A binder at this site has to cover nonpolar side chains while satisfying the charged and polar groups around them. The site lies on a glyoxalase/bleomycin resistance/dioxygenase family protein from Pseudomonas aeruginosa, where helices and loops present leucines and a phenylalanine among arginines and acidic residues. All structures and binding effects described here were computed; no binder was made or assayed.

Target sequence: MHASGMVLYVADLEKMARFYGQAFDLAISAGDHEHRVLCGEAFELVLLVTPAAQRAQATGQGARRGNCAIKPVFFVADLALLRRRLATLGGSLAPPEQAWSFAGHQVCDAIDPEGNVLQLRMPLRD

Starting nanobody (VHH) sequence: QVQLQESGGGLVQAGGSLRLSCAASGNISSTSSRGWYRQAPGKEREFVAAIYSDGDTDYADSVKGRFTISRDNAKNTVYLQMNSLKPEDTAVYYCASVNGKYWGQGTQVTVSS

Computed backbone of the complex, before any changes:
Amino acid sequence: MHASGMVLYVADLEKMARFYGQAFDLAISAGDHEHRVLCGEAFELVLLVTPAAQRAQATGQGARRGNCAIKPVFFVADLALLRRRLATLGGSLAPPEQAWSFAGHQVCDAIDPEGNVLQLRMPLRD
Amino acid sequence: QVQLQESGGGLVQAGGSLRLSCAASGNISSTSSRGWYRQAPGKEREFVAAIYSDGDTDYADSVKGRFTISRDNAKNTVYLQMNSLKPEDTAVYYCASVNGKYWGQGTQVTVSS
């Protein structure tokens, strides 16, 4: 059932749940006003509101967090589509010239609405 | 296991209309995001339209204003209404989940002048 999961501490539960759920088609399976559980086929993401995350947004809000030791990876069908979609969801995907190849995929970094860096991977065709 | 099945393709005169359907079966939410792609002979597959779980839509510039994507959540079916068809719309049209995990077999649309 689940092969892996992640807990992400957030300041704005609704905005972050909308971003991850809509961008990566993760279904809401549980939650209240302090947390949300988002599920993919073999992956579970728990968003949890914490005072530390709220303080981080108040002082550095929206800035790219380039010094984090962890970078989550999401697989997608179409980087160009996600580039447009992430912008409407309050995040961003780096320009195409910053994409690179890795393990049979075109790869590009994205930033979620609270500045966390993640990596999107699209399978290379042919 | 999830399956996406396209239908509604065919031969149509330029200026005409077609409606494509994409029925989903298996363990996939009826509100999950879906999209349409197309591939003409000798060309790369290109994005056509998407409908997201919150109801937002997205269209390629080449089809905006002519094509409309919609869904019927009770039937777990997504539609592509194609109006004012042009010969350059001739292609195999594929239904897909937006995350790229599921793809249909494709349905041929041929627009004659």
């Amino acid at each position: 059932m689940h092969a892996s999961g992640m807990v992400l501490y957030v300041a704005d539960l609704e905005k972050m749940a909308r971003f991850y759920g809509q961008a990566f088609d993760l279904a809401i399976s549980a939650g209240d006003h302090e947390h949300r559980v988002l599920c993919g086929e073999a992956f579970e993401l728990v968003l949890l509101v914490t005072p530390a995350a709220q303080r981080a947004q108040a002082t550095g809000q929206g800035a790219r967090r380039g010094n984090c030791a962890i970078k989550p990876v999401f697989f997608v069908a179409d980087l160009a589509l996600l580039r447009r979609r992430l912008a409407t969801l309050g995040g961003s995907l780096a320009p195409p010239e910053q994409a690179w190849s890795f393990a049979g995929h075109q790869v590009c970094d994205a930033i979620d609405p609270e500045g966390n860096v993640l990596q999107l991977r699209m399978p290379l065709r042919d | 296991q999830v399956q996406l099945q396209e239908s509604g393709g065919g031969l149509v005169q330029a200026g005409g209309s077609l409606r494509l359907s994409c029925a989903a079966s298996g363990n996939i939410s009826s509100t999950s995001s879906r999209g349409w792609y197309r591939q003409a002979p000798g060309k790369e597959r290109e994005f056509v339209a998407a409908i997201y779980s919150d109801g937002d839509t997205d269209y390629a510039d080449s089809v905006k204003g002519r094509f409309t994507i919609s869904r019927d959540n009770a039937k777990n079916t997504v539609y592509l209404q194609m109006n004012s068809l042009k010969p350059e719309d001739t292609a195999v049209y594929y239904c897909a989940s937006v995350n790229g995990k599921y793809w249909g077999q494709g349905t041929q649309v041929t627009v004659s002048s």

Residues are numbered sequentially along each chain, not by an antibody scheme. Each variant was compared with its parent sequence, the best design up to that point.

## V98L

Binder V98, in CDR3, only grazed target A77, L81 and L82. For the V98L variant, the predicted strength of binding grew. L98 formed a backbone-to-backbone hydrogen bond with target A77, and binder Y102 settled against target E41. The longer side chain may have fitted this nonpolar patch better. The variant became the parent sequence.

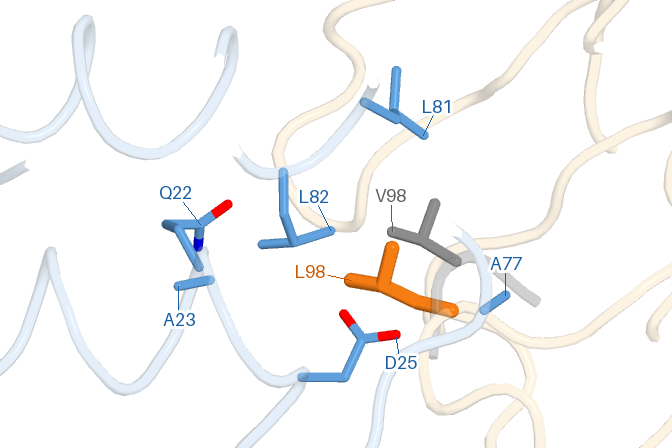
V98L near target A77, L81 and L82, with the old side chain gray, the new one orange and target residues blue. In every panel, a dashed line is a polar contact in that particular model; only those that persist from model to model count as bonds in the text.

## G100E

G100, in CDR3, lay at the edge of target V76 and A77. The predicted effect of G100E was much weaker binding. E100 met target A77 and formed a salt bridge with R125, but also approached the negatively charged D78. The binder shifted and lost hydrogen bonds to target Q22, D25 and D78. Repulsion or added bulk probably outweighed the new ion pair.

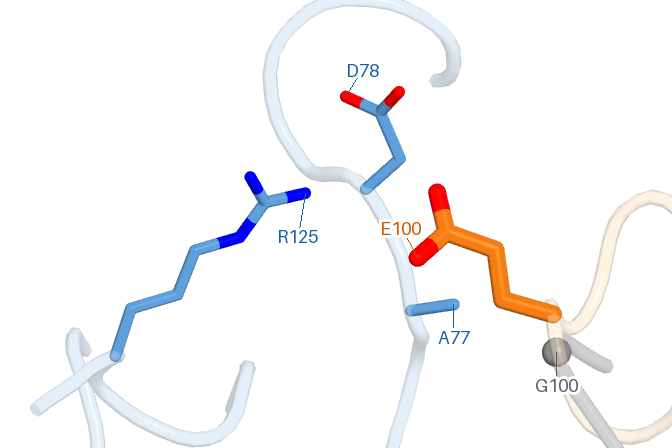
G100E beside target A77, D78 and R125, with the parent overlaid on the variant's pose.

## S53M and D56S

In CDR2, S53 hydrogen-bonded to target Q22, and D56 formed a salt bridge with target R85. With S53M and D56S, the modelled complex seemed more tightly bound. M53 lay along target D25, L26 and A27, while S56 hydrogen-bonded to R85. Better coverage of the target loop was a plausible cause, although this variant did not separate the substitutions. Both were carried forward.

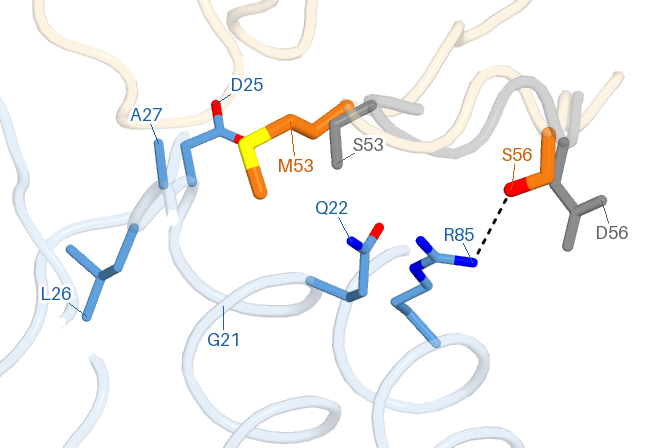
S53M and D56S with target Q22, D25, L26, A27 and R85.

## Y52V

Y52, in CDR2, rested against target R85. For the Y52V variant, the computed strength of binding shrank sharply. Valine still reached R85, but the salt bridge from binder D54 to that arginine disappeared. A broad aromatic ring may have supported the arginine better than a small branched group could.

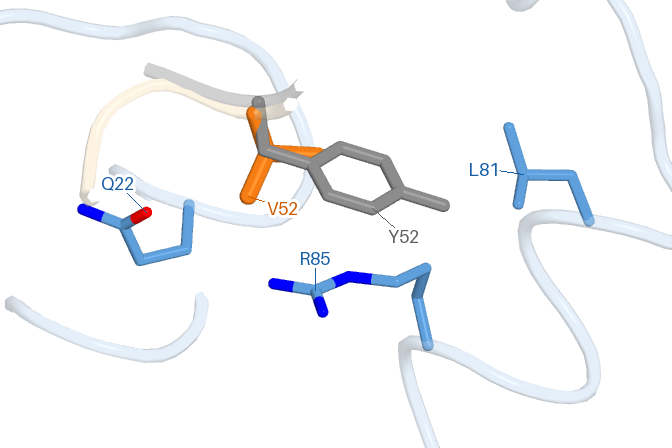
Y52V beside target Q22, L81 and R85.

## N99T

N99, in CDR3, made only marginal contact with target F75, V76 and A77. N99T was predicted to make binding neither stronger nor weaker. T99 stayed similarly peripheral, also brushing target F24. Binder L98 gained contact with target D25, perhaps offsetting polar interactions lost by binder Y37 and D54. The parent sequence was kept.

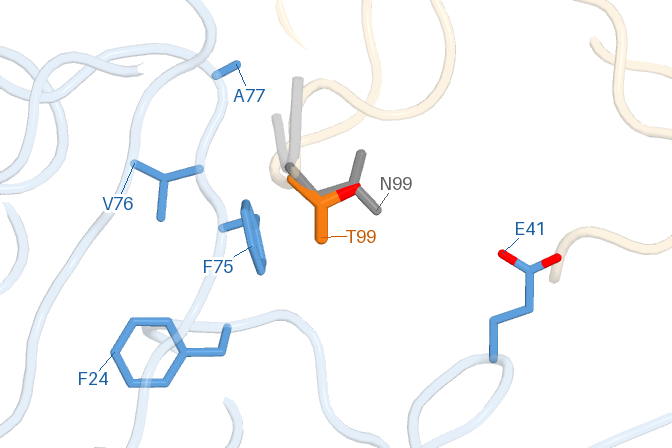
N99T near target F24, F75, V76 and A77.

## Y52D and N99L

This variant replaced binder Y52, which leaned on target R85, and N99, which skimmed target F75, V76 and A77. With Y52D and N99L, the modelled complex seemed far more loosely bound. No reliable binding geometry emerged, so new contacts could not be assigned. Loss of the ring was a plausible cause given Y52V, but N99L may also have contributed.

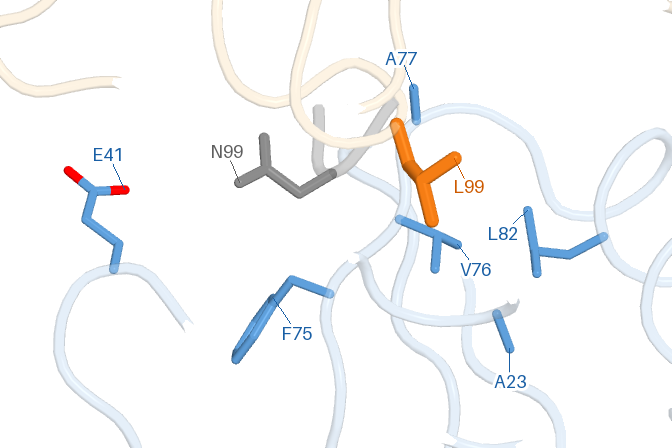
N99L near target F75, V76 and A77, with the variant overlaid on the parent's pose.

## Y52E

Y52E put a carboxylate in place of the ring that lay against target R85. For this variant, the predicted strength of binding fell steeply. E52 formed a salt bridge with R85 and touched target Q22, but the binder moved, breaking hydrogen bonds from its S33 to target D25 and from its Y37 to target D78. Complementary charge apparently could not replace the ring's shape.

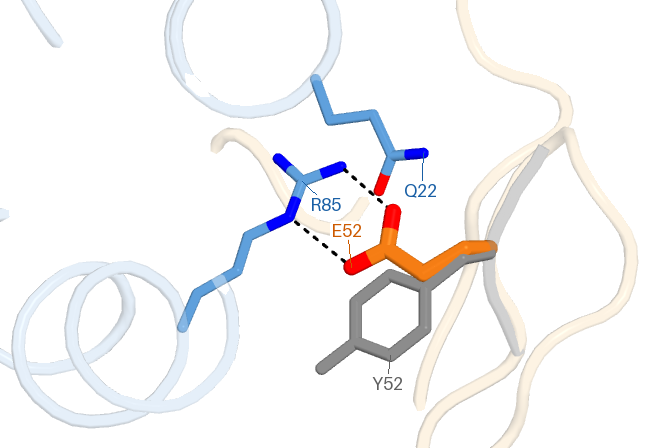
Y52E with target Q22 and R85, the parent overlaid on the variant's pose.

## L98V

Binder L98 contacted target L81 and hydrogen-bonded to the backbone of A77. The computed effect of the reversion L98V was much weaker binding. Valine kept the backbone bond, although binder Y37 lost its hydrogen bond to target D78. Leucine's advantage therefore seemed to come from the reach or shape of its side chain.

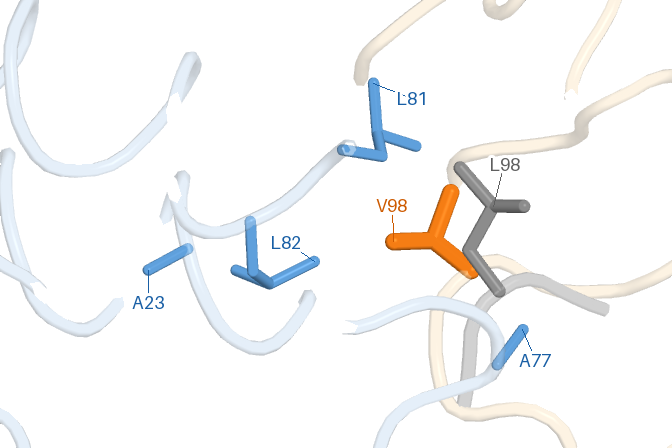
L98V among target A23, A77, L81 and L82.

## M53K

Binder M53 covered target D25, L26 and A27. With M53K, the computed complex seemed much more loosely bound. Lysine retained contact with D25 and hydrogen-bonded to the L26 backbone, but covered less of the loop. That bond may not have repaid the cost of stripping water from a charged group.

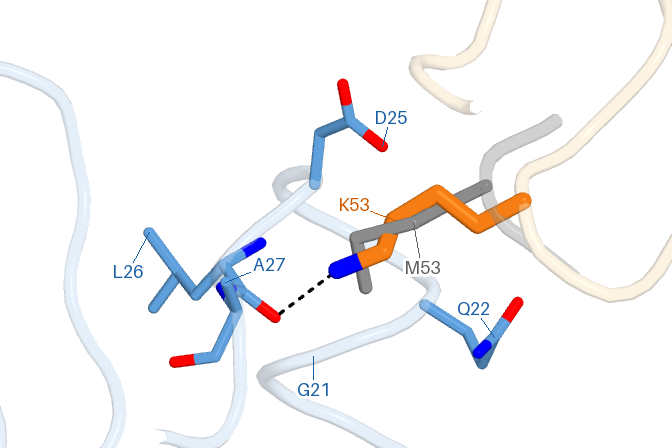
M53K beside target D25, L26 and A27.

## S33R and N99Y

S33, in CDR1, hydrogen-bonded to target D25, while binder N99 lightly touched target F75, V76 and A77. For the variant with S33R and N99Y, the predicted strength of binding dropped greatly. The binder could not be placed with confidence. Either large side chain might have crowded the interface, and their effects could not be separated.

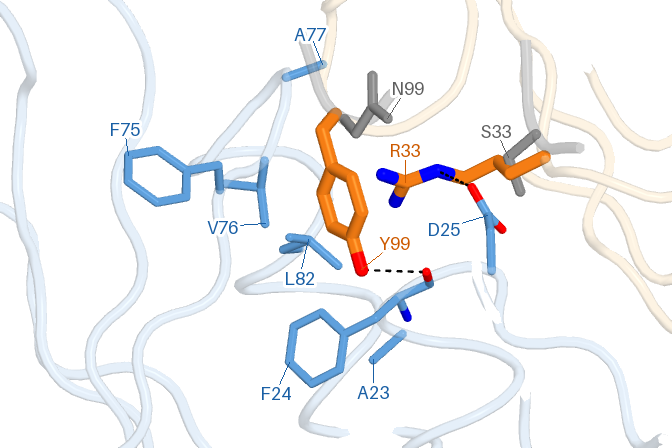
S33R and N99Y with target F24, D25, F75, V76 and A77.

## M53V

M53V shortened the binder side chain that spanned target D25, L26 and A27. The predicted effect was much weaker binding. Of those contacts, valine kept only D25, suggesting that a nonpolar group here also needed length.

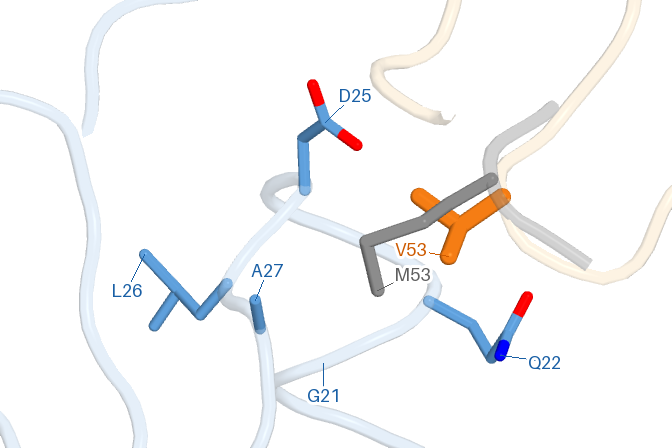
M53V near target D25, L26 and A27.

## M53Y

M53Y exchanged the same methionine, on target D25 to A27, for an aromatic residue. With this substitution, the modelled complex seemed far more loosely bound. Tyrosine contacted target G21, Q22, L26 and A27 but left D25, and the hydrogen bonding between binder D54 and target Q22 rearranged. A rigid ring may have followed the surface less well than flexible methionine.

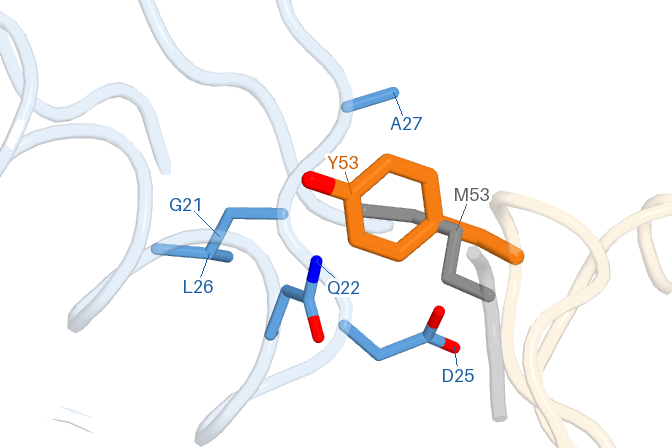
M53Y with target G21, Q22, D25, L26 and A27.

## S33T

Binder S33 held target D25 through backbone and side-chain hydrogen bonds. For the S33T variant, the computed strength of binding grew. Threonine preserved those bonds, and binder L98 gained contact with target F24 and D25. The added methyl group may have tightened local packing while leaving the hydroxyl available. S33T joined the parent sequence.

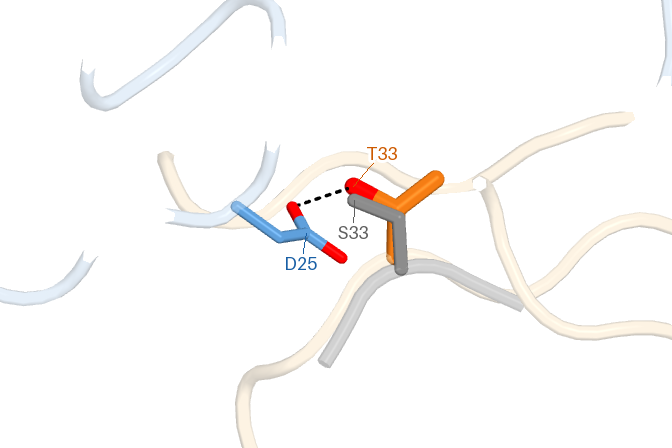
S33T beside target D25.

## G100W

Binder G100 scarcely reached target V76 and A77. The predicted effect of G100W was far weaker binding. Tryptophan lay against target A77 and L81, but binder L98 lost its backbone bond to A77 and its contact with target F24. Together with G100E, this suggested that the loop needed glycine's small size or backbone freedom.

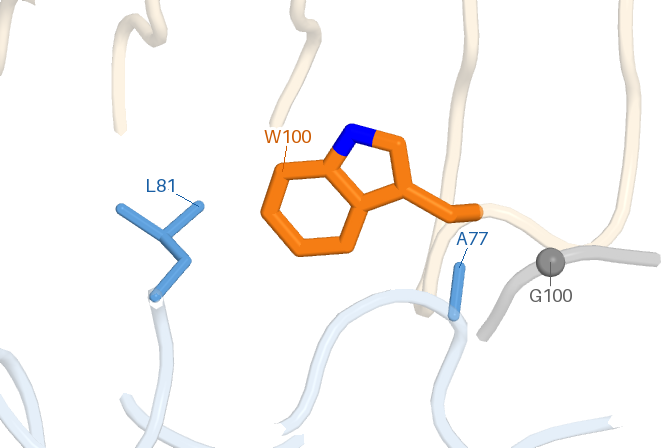
G100W near target A77 and L81.

## L98E

Binder L98 now sat against target F24 and D25 while bonding to the A77 backbone. With L98E, the predicted complex seemed much more loosely bound. No dependable pose was obtained. A carboxylate was probably ill suited to a largely nonpolar patch beside the acidic D25.

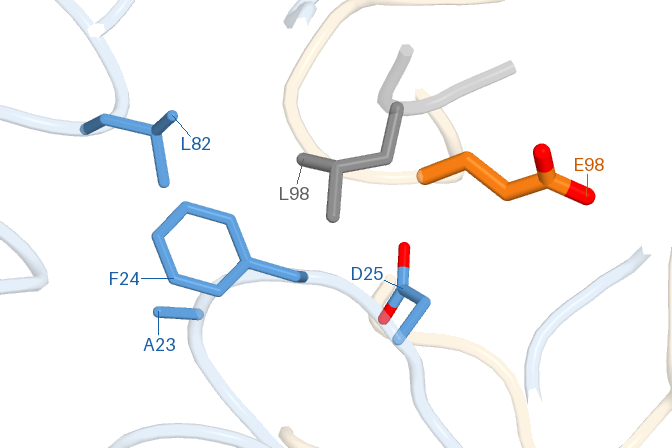
L98E among target A23, F24, D25 and L82.

## D54Q

D54, in CDR2, touched target Q22, made a backbone hydrogen bond with it and formed a salt bridge with target R85. For the D54Q variant, the predicted strength of binding shrank. Glutamine still engaged Q22, but the salt bridge was lost, as was the hydrogen bond from binder S56 to R85. The negative charge probably helped hold that arginine against CDR2.

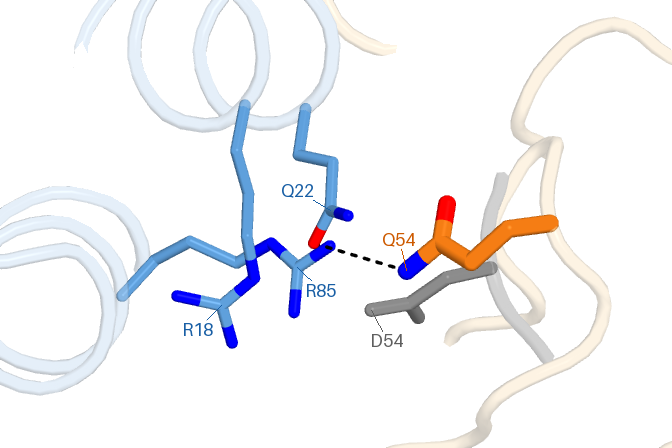
D54Q with target R18, Q22 and R85.

## S32I

S32, in CDR1, made glancing contact with target D25. S32I was expected to leave binding about the same. Isoleucine also stayed at the margin of D25, which may explain the tolerance, although binder L98 gained contact with target L82. The substitution was not retained.

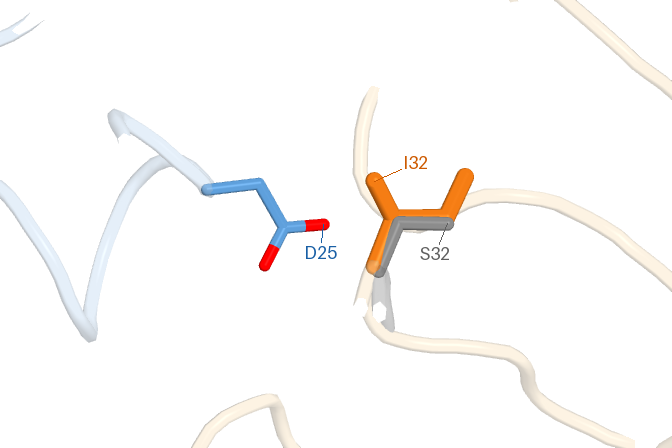
S32I near target D25.

## Y52F

In the parent sequence, Y52 lay against target L81 and R85. With Y52F, the modelled complex seemed more tightly bound. Phenylalanine kept the same partners, so the contacts did not explain the gain. Removing the hydroxyl may have made the ring less costly to bury. Y52F was carried forward.

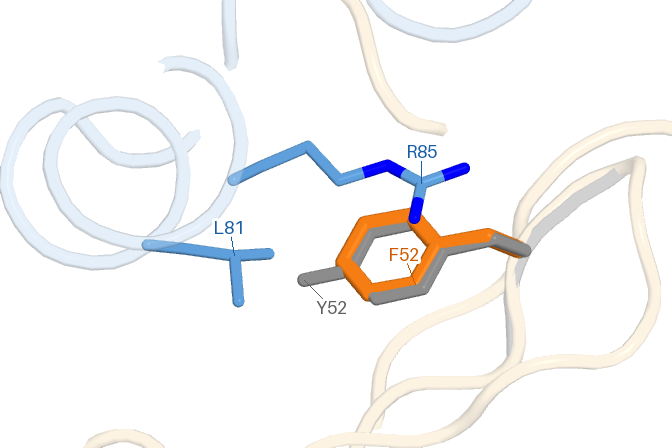
Y52F beside target L81 and R85.

## S56D

Binder S56 hydrogen-bonded to target R85. For the S56D reversion, the computed strength of binding persisted. Aspartate restored the original salt bridge without evident benefit, perhaps because binder D54 already paired with R85. This pointed to S53M as the likely source of the earlier joint gain. The parent sequence kept S56.

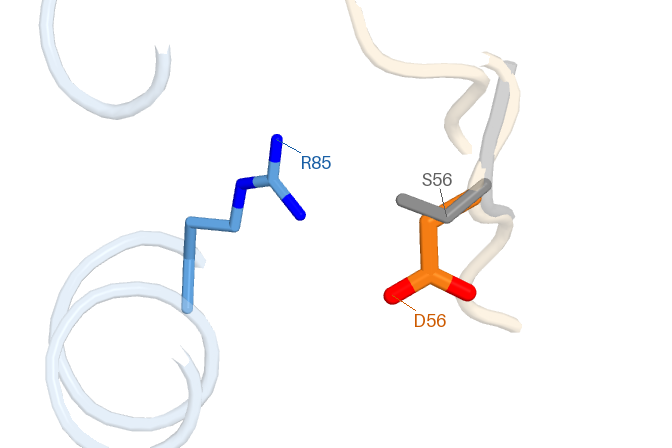
S56D beside target R85.

## Final design and site preferences

The best design carried S33T, Y52F, S53M, D56S and V98L. It was predicted to bind far better than the starting nanobody, and its interface was modelled with confidence.

Final sequence: QVQLQESGGGLVQAGGSLRLSCAASGNISSTSTRGWYRQAPGKEREFVAAIFMDGSTDYADSVKGRFTISRDNAKNTVYLQMNSLKPEDTAVYYCASLNGKYWGQGTQVTVSS

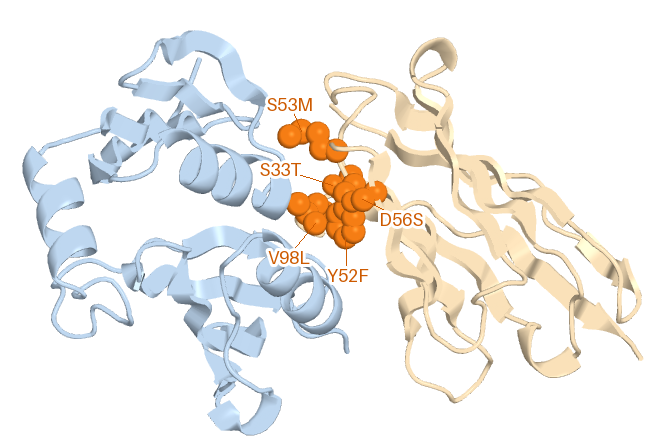
The final complex, with the target pale blue, the binder pale orange and side chains that differ from the start as orange spheres.

The predictions favored well-fitted nonpolar side chains at binder positions 52, 53 and 98. Position 52 called for an aromatic ring, preferably phenylalanine, against target L81 and R85. Position 53 favored long, flexible methionine, which in the final model lay on target G21, Q22 and D25. Position 98 favored leucine beside target F24 and D25, with its backbone bonded to A77.

Around these, the models preferred threonine at 33 to hydrogen-bond with target D25, aspartate at 54 to link target Q22 and R85, and glycine at 100. Binder Y37, F47, A50 and D58 engaged target D78, L81 and R84, and binder K101 and Y102 held target E41, but these positions were not varied. Positions 32, 56 and 99 tolerated the single substitutions tried.

The predictions disfavored shortening 52, 53 or 98 to valine, placing an acid at 52 or 98, using lysine or tyrosine at 53, and adding bulk at 100. A new salt bridge did not by itself improve predicted binding, whereas the favored substitutions generally adjusted side-chain shape and left most of the surrounding hydrogen bonds intact.